The starting design, a 63-residue minibinder, sat with its first strand paired to a strand of the target, an ASCH domain-containing protein from Fibrobacter, and its first helix lying alongside. All structures and binding outcomes described here come from computation rather than experiment.

Target sequence: MKEILMSIHHKWAEMIYSGEKTLELRKTAPKALDGDGLKVYLYDTDLKSITGVIYVNFYHEITEITPKIVENSCVSLDEIEKYKAKGRGKLYGWEICGVDEYGPDWLYPEDLHIRRAPQSWQFVR

Starting binder sequence: MEKSLKTDFVAPKKNFEKSLKKILEYLEDLAETYLKKYPDYEPKISMEEKKDDVKISIEFVKK

In silico complex, binder last:
């Protein structure tokens, strides 16, 4: 299973851990899911810590913003359109099929042998 | 011809059936949304098996 470190704001991480947000929106996606999907460490940029892990079982390019995308991402249509328009105009949805929120002992990028949290995401290895 | 749309879904081969149900929900949602705007279009769905992944594609083409 490929491992990823992903930076995310606290409010979105909390919605992911609660189960409300099942679709994470990014400007890019990995080229492959390694037959097993992805294990994604969430770096909370407000708490400056890795607060848990999510599991991604598929992704898709979002070429039309539909009601299900708005509902599952918990991001308003207007905000999604603004985000999609940045850069080259590509948008991807990463489908979350599982979450594991850590207890009181959070991790840090150094625990994954990563010097600094990425701007968006990077592979752990 | 001016509003052709293609969307790709990428899922791992292992336990693919778990991903497929949710992918089909997104496909239905996309088709319903797009065809309301462009009723002269029709969907074409294809599947490509790769080494470790399955790629499902939907393309809307003008009739």
């Amino acid at each position: 299973m490929k491992e990823i470190l992903m930076s995310i704001h606290h409010k979105w991480a909390e919605m992911i851990y609660s189960g409300e947000k099942t679709l994470e929106l990014r400007k890019t996606a990995p080229k492959a899911l390694d037959g097993d999907g992805l294990k994604v460490y969430l770096y909370d940029t407000d708490l400056k810590s890795i607060t848990g892990v999510i599991y991604v079982n598929f992704y898709h390019e979002i070429t039309e913003i539909t009601p299900k995308i708005v509902e599952n991402s918990c991001v308003s249509l207007d905000e999604i359109e603004k985000y999609k328009a940045k850069g080259r105009g590509k948008l991807y949805g990463w489908e979350i099929c599982g979450v594991d929120e850590y207890g009181p002992d959070w991790l840090y990028p150094e625990d994954l042998h990563i010097r600094r949290a990425p701007q968006s995401w990077q592979f752990v290895r | 011809m001016e509003k052709s749309l293609k969307t790709d879904f990428v899922a791992p081969k292992k336990n693919f059936e778990k991903s497929l149900k949710k992918i089909l929900e997104y496909l239905e949602d996309l088709a319903e949304t797009y065809l309301k705007k462009y009723p002269d279009y029709e969907p074409k769905i294809s599947m490509e098996e790769k080494k470790d992944d399955v790629k499902i594609s939907i393309e809307f083409v003008k009739k």

Binder D8 and V10 formed main-chain hydrogen bonds with target E61 and Y59. Binder F9, K22, I23 and Y26 gathered around target F58, while binder D29 and T33 met target T66. On one flank, binder L5 and T7 touched target T63; on the other, binder P12, K14, D52 and D53 met the target loop from L33 to G37.

Each mutant was made from, and compared with, the best design so far, called the reference. Substitutions, all in the binder, were carried forward only when a mutant became the reference.

## Mutant 1: V10→P

Binder V10, in the first strand, rested against target Y59 and hydrogen-bonded to its main chain. With proline there, the modelled interaction got weaker. P10 touched target L33 instead, and the neighboring main-chain bond from binder D8 to target E61 also disappeared. Proline has no amide hydrogen to donate, which probably disrupted the strand pairing.

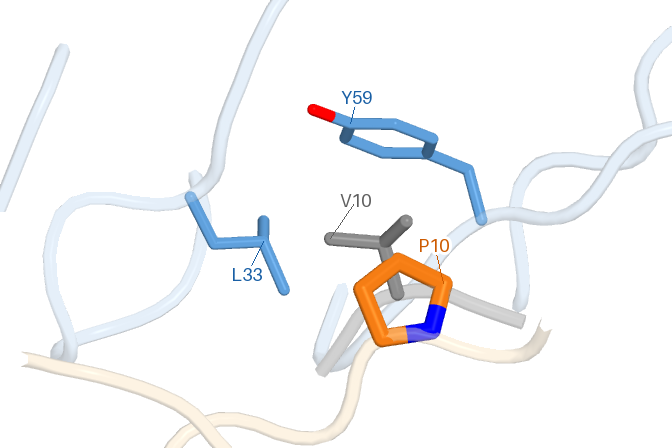
V10→P near target L33 and Y59, with the old side chain in gray, the new one in orange and target residues in blue. Only one of the repeated predictions is pictured each time, with dashes for its possible hydrogen bonds; a bond that most other predictions lack is treated as absent in the text.

## Mutant 2: V10→Y/D29→S

V10 paired with target Y59, while helical D29 hydrogen-bonded to target T66 and the main chain of K68, lying against both. The mutant was expected to be a much weaker binder. Y10 preserved the pairing, but S29 kept only the bond to T66. Serine may have been too short to reach K68, although a cost from the bulky tyrosine could not be excluded.

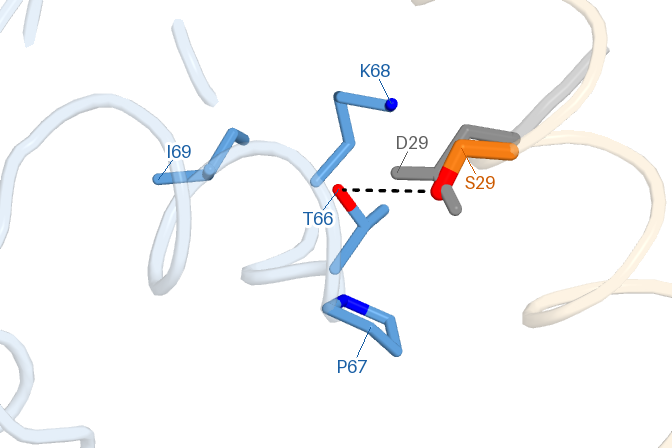
D29→S beside target T66, P67, K68 and I69.

## Mutant 3: L5→V/A11→F

Binder L5 leaned on target T63 from a loop, and A11, in the first strand, grazed target L33, N57 and F58. The modelled interface deteriorated sharply. V5 still met T63 and F11 added no real packing, while binder S19 lost its bond to the main chain of target N57, and binder Y26 its contact with target I69. The large ring may have nudged the helix, but neither substitution was tested alone here.

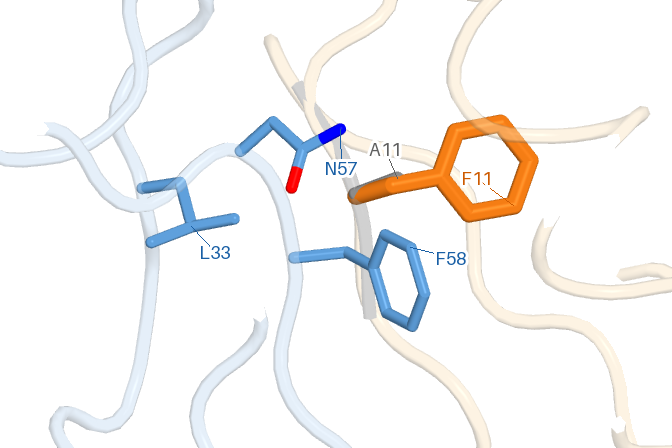
A11→F with target L33, N57 and F58.

## Mutant 4: E25→S/D29→F

Both positions lay in the helix, where E25 brushed target K68 and D29 bonded to target T66 and K68. This pair was expected to reduce affinity greatly, and the mutant could not be placed reliably on the target. Phenylalanine cannot reproduce the hydrogen bonds of aspartate, and removing two acids near a lysine may have added to the cost.

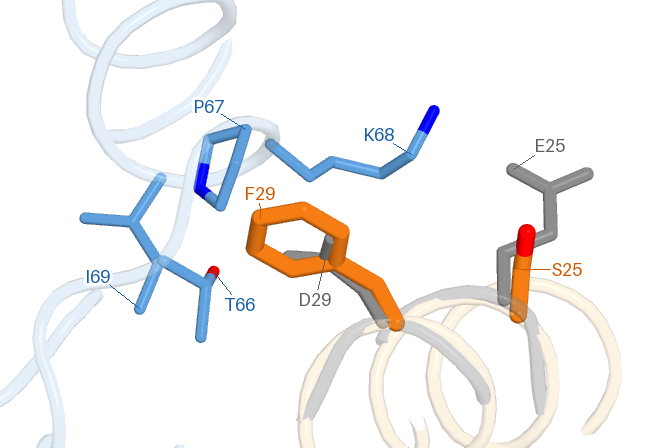
E25→S/D29→F, overlaid on the reference pose, with target T66, P67, K68 and I69.

## Mutant 5: K13→F/K37→Y

Binder K13, in a loop, only skimmed target G35, whereas K37, in the helix, formed a salt bridge with target E64. The modelled interaction got stronger, and this mutant became the reference.

Neither aromatic residue made a lasting target contact, and the salt bridge from binder K14 to target D36 vanished along with that of K37. Binder D53 replaced D52 as the acid close to target D34. These contacts did not explain the gain, but they suggested that the two salt bridges were dispensable.

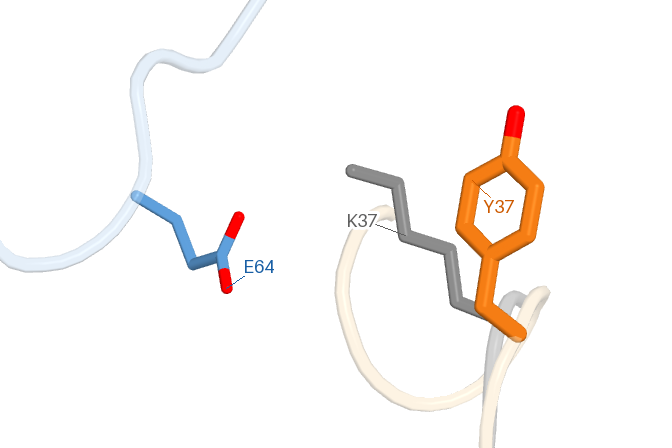
K37→Y near target E64.

## Mutant 6: L5→V

The leucine that rested on target T63 was shortened, this time alone. The substitution was expected to enhance affinity, and the reference now carried V5, F13 and Y37. Valine kept the contact, and binder T7 now packed against T63 as well as hydrogen-bonding to it. The smaller side chain may have let this segment settle closer. In hindsight, A11→F was the likelier cause of the loss in mutant 3.

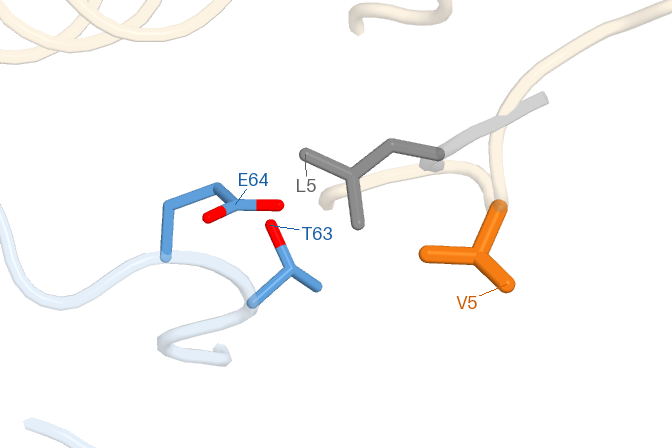
L5→V beside target T63 and E64.

## Mutant 7: K6→L

Binder K6, in the loop before the first strand, made only glancing contact with target E61 and T63. Leucine was expected to give a far weaker binder. L6 still grazed T63, but its neighbors V5 and T7 both stopped packing against that residue. Lysine may have helped position the segment, perhaps through loose attraction to the acidic E61.

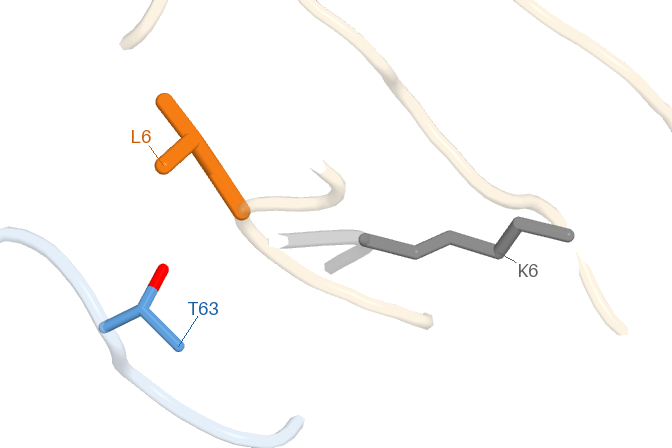
K6→L next to target T63.

## Mutant 8: D29→T

Binder D29 held target T66 and the main chain of K68 by hydrogen bonds. On its replacement with threonine, the modelled interface deteriorated. T29 still lay against both residues, and binder L30 gained contact with T66, but the hydrogen bonds of position 29 were gone. Packing apparently could not make up for a carboxylate, which is well suited to accepting bonds at the start of a helix, as the target offered here.

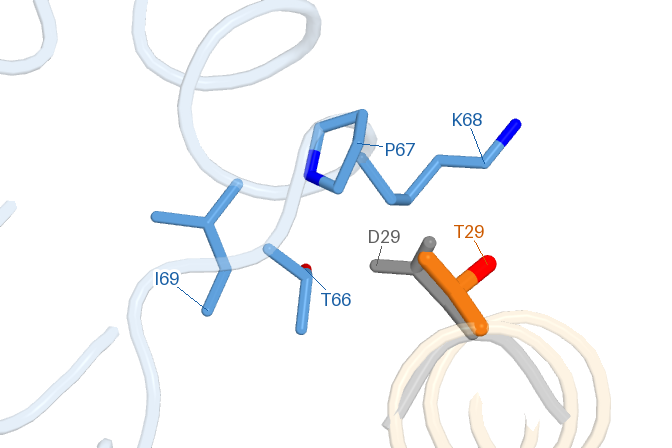
D29→T with target T66, P67, K68 and I69.

## Mutant 9: A11→M/D53→V

A11 lightly touched target L33, N57 and F58. D53, in the binder's third strand, rested on target L33 and hydrogen-bonded to the main chain of L33, D34 and G35, despite the nearby negative charge of D34. The modelled interaction became much weaker.

M11 packed against target F58 and binder N15 reached target N57, but V53 made no hydrogen bonds, and binder V5 left target T63. Losing the polar hold on the loop was a plausible cause, as was crowding by methionine.

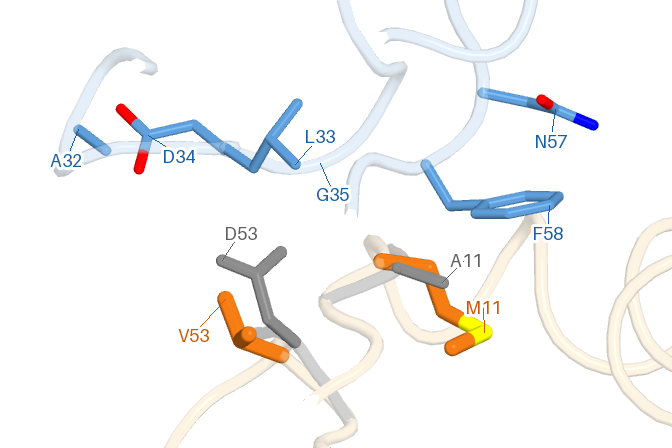
A11→M/D53→V among target A32, L33, D34, G35, N57 and F58.

## Mutant 10: F9→K/L30→Q

Binder F9 lay against target F58 and H60, and helical L30 against target E64. A large drop in affinity was predicted, and no dependable bound arrangement emerged. Both substitutions made a nonpolar side chain polar. A charge against the target's rings seemed especially unsuitable, though the two effects could not be separated.

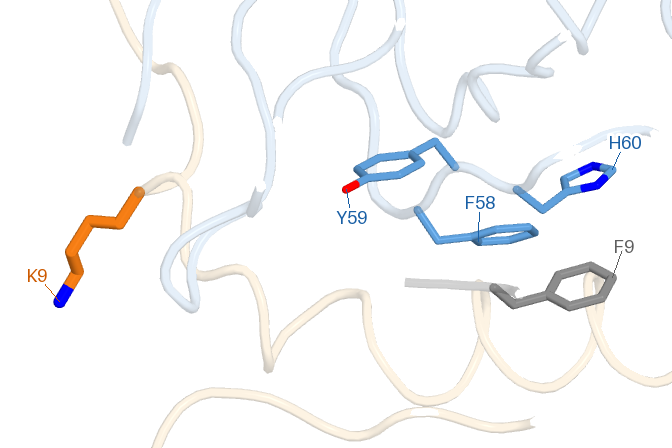
F9→K, superimposed on the reference pose, with target F58, Y59 and H60.

## Mutant 11: F9→L

The ring that met target F58 and H60 was exchanged for an aliphatic side chain. This mutant was expected to be a much weaker binder, and its position on the target was uncertain. Hydrophobicity alone was evidently insufficient; the site probably needed the size and flat face of phenylalanine.

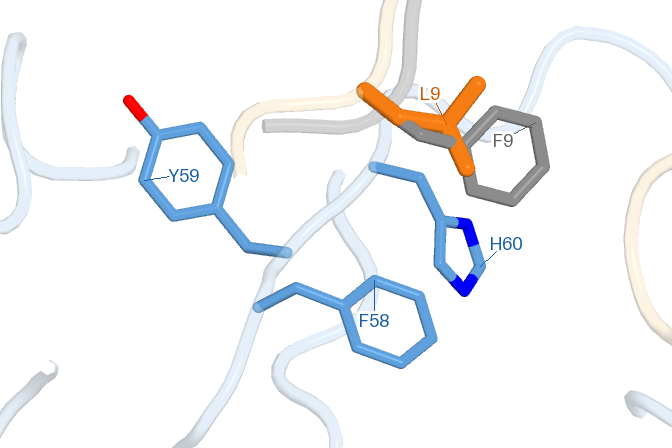
F9→L beside target F58, Y59 and H60.

## Mutant 12: Y26→S/D53→L

From the helix, Y26 contacted target L23, F58, H60, K68 and I69 and hydrogen-bonded to target N72 and E95. D53 bonded to the main chain of the target loop at L33 to G35. The modelled interface deteriorated severely, leaving no credible pose. Serine could not fill the tyrosine's space, and leucine had no polar group for the loop; either loss might have sufficed.

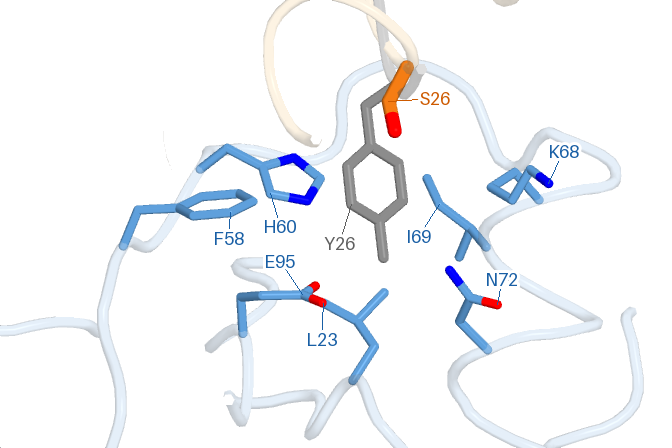
Y26→S, placed on the reference pose, with target L23, F58, H60, K68, I69, N72 and E95.

## Mutant 13: F9→H

Histidine offered a different ring to target F58 and H60, the partners of binder F9. The substitution was expected to reduce affinity substantially, and the binding mode was left unresolved. Imidazole is flat but smaller and more polar than a phenyl ring, so it probably covered this patch poorly and cost more to strip of water.

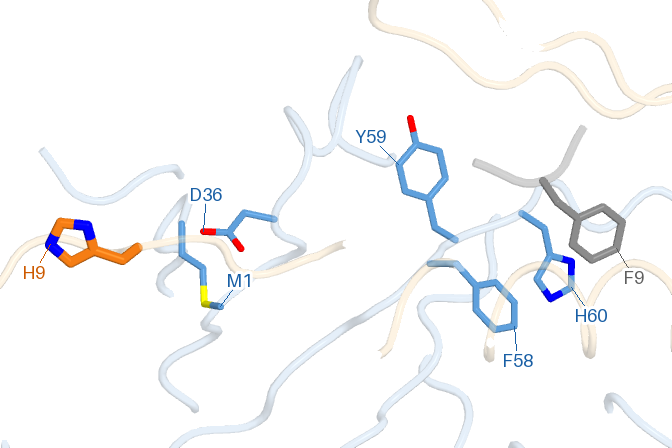
F9→H, overlaid on the reference pose, with target M1, D36, F58, Y59 and H60.

## Mutant 14: F9→Y

This substitution added a hydroxyl to the ring lying on target F58 and H60. The modelled interaction got far weaker. Y9 kept H60 but lost F58, and binder D53 gave up its bonds to the main chain of target D34 and G35. The hydroxyl may have found no room or partner, displacing the ring and shifting the binder.

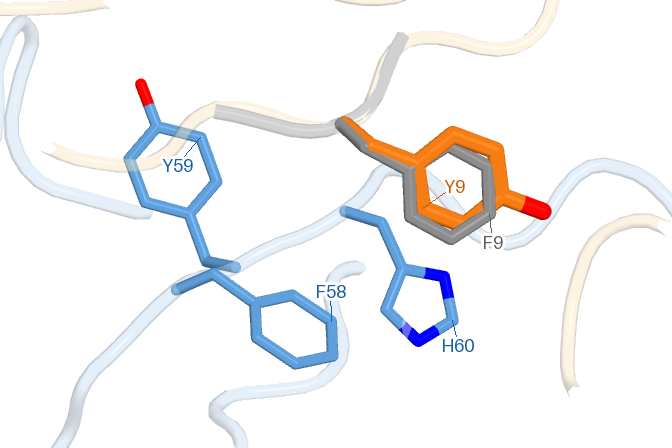
Side chains for F9→Y with target F58, Y59 and H60.

## Mutant 15: K6→F/D53→N

Binder K6 skimmed target E61 and T63, and D53 bonded to the target main chain from L33 to G35. A much weaker binder was predicted, with no trustworthy placement. Asparagine would remove the charge clash with target D34, but generally accepts hydrogen bonds less strongly than aspartate. Since a nonpolar residue at position 6 had already been costly alone, N53 could not be judged separately.

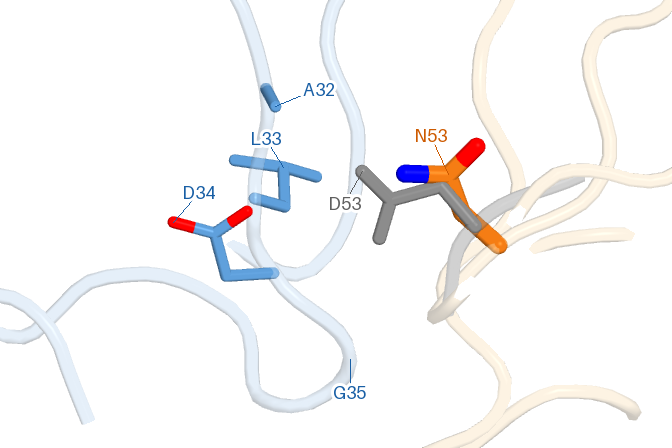
D53→N, superimposed on the reference pose, with target A32, L33, D34 and G35.

## Mutant 16: F13→K

Binder F13, which had no persistent target contact, was returned to lysine while V5 and Y37 remained. The reversal was expected to reduce affinity. K13 again grazed target G35, and binder D52 again came near the like charge of target D34. Phenylalanine therefore contributed in its own right, perhaps by shaping the binder's loop, although the mechanism remained unclear.

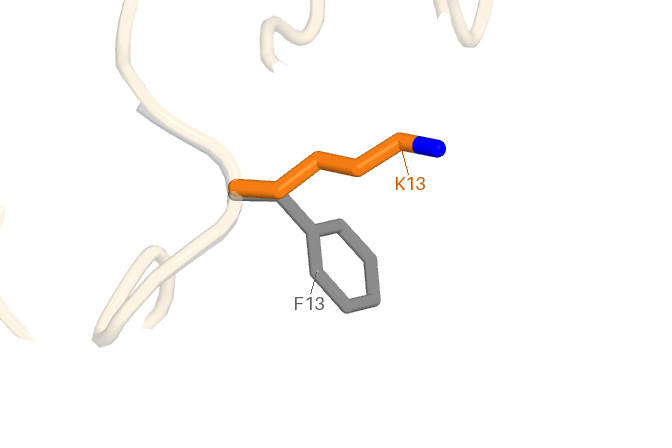
F13→K, with no target residue near enough to be drawn.

## Mutant 17: V10→P/P12→S

V10 paired with target Y59, and P12, further along the strand, nestled against target L33, G35 and D36. The modelled interface deteriorated greatly, and no reliable complex was obtained. Proline at position 10 had been less damaging in the starting design, so losing the rigid, nonpolar P12 probably compounded the disrupted pairing.

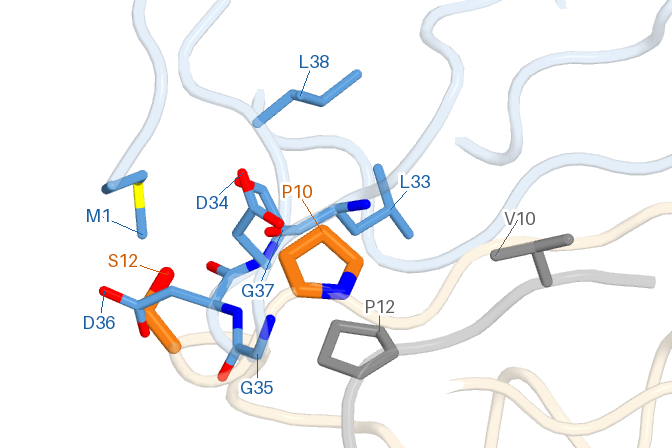
V10→P/P12→S, placed on the reference pose, with target M1 and L33 through L38.

## Mutant 18: A11→N/F13→M

Binder A11 sat at the fringe of target L33, N57 and F58, while F13 made no regular contact. Together the substitutions were expected to reduce affinity sharply, and the model found no convincing position for the binder. Asparagine may have been too large or polar for position 11, but removing F13 could also have contributed.

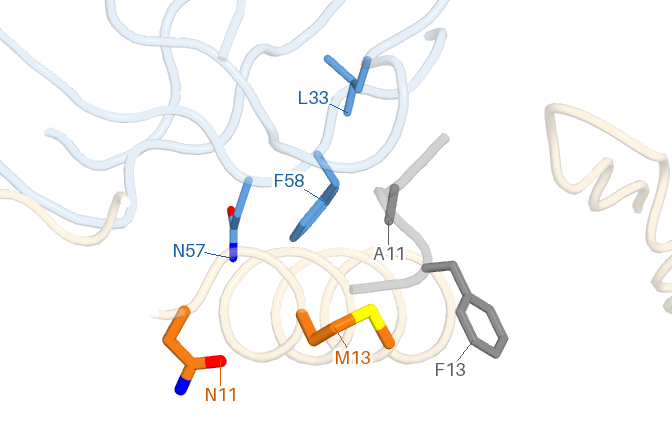
A11→N/F13→M, overlaid on the reference pose, with target L33, N57 and F58.

## What the target favored

The best design was mutant 6, carrying L5→V/K13→F/K37→Y. Its interface was modelled with confidence, and it was expected to be a much stronger binder than the starting design.

Final binder sequence: MEKSVKTDFVAPFKNFEKSLKKILEYLEDLAETYLKYYPDYEPKISMEEKKDDVKISIEFVKK

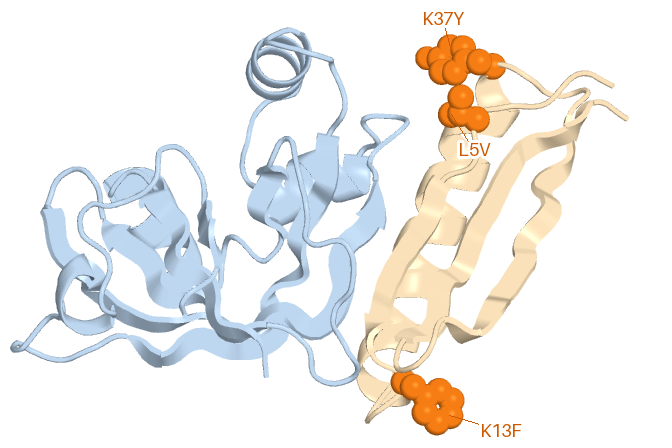
The whole final complex, with the target in pale blue, the binder in pale orange and side chains that differ from the start as orange spheres.

The predictions favored a binder strand paired with target Y59 and E61 through positions 10 and 8, with phenylalanine at position 9 against target F58 and H60. Leucine, histidine and tyrosine each fell far short of that phenylalanine. In the helix, they favored aspartate at position 29 for its hydrogen bonds to target T66 and K68. Binder Y26 combined broad packing with bonds to target N72 and E95, while P12 and D53 held the target loop around L33. These three appeared worth keeping, though none was changed alone.

At the margins, the predictions preferred valine to leucine at position 5 beside target T63, lysine at position 6, and phenylalanine to lysine at position 13. The separate value of Y37 was not established. They argued against proline at position 10 and nonpolar residues at position 6 and, more tentatively, against enlarging A11, a change that accompanied a large loss each time but was never isolated.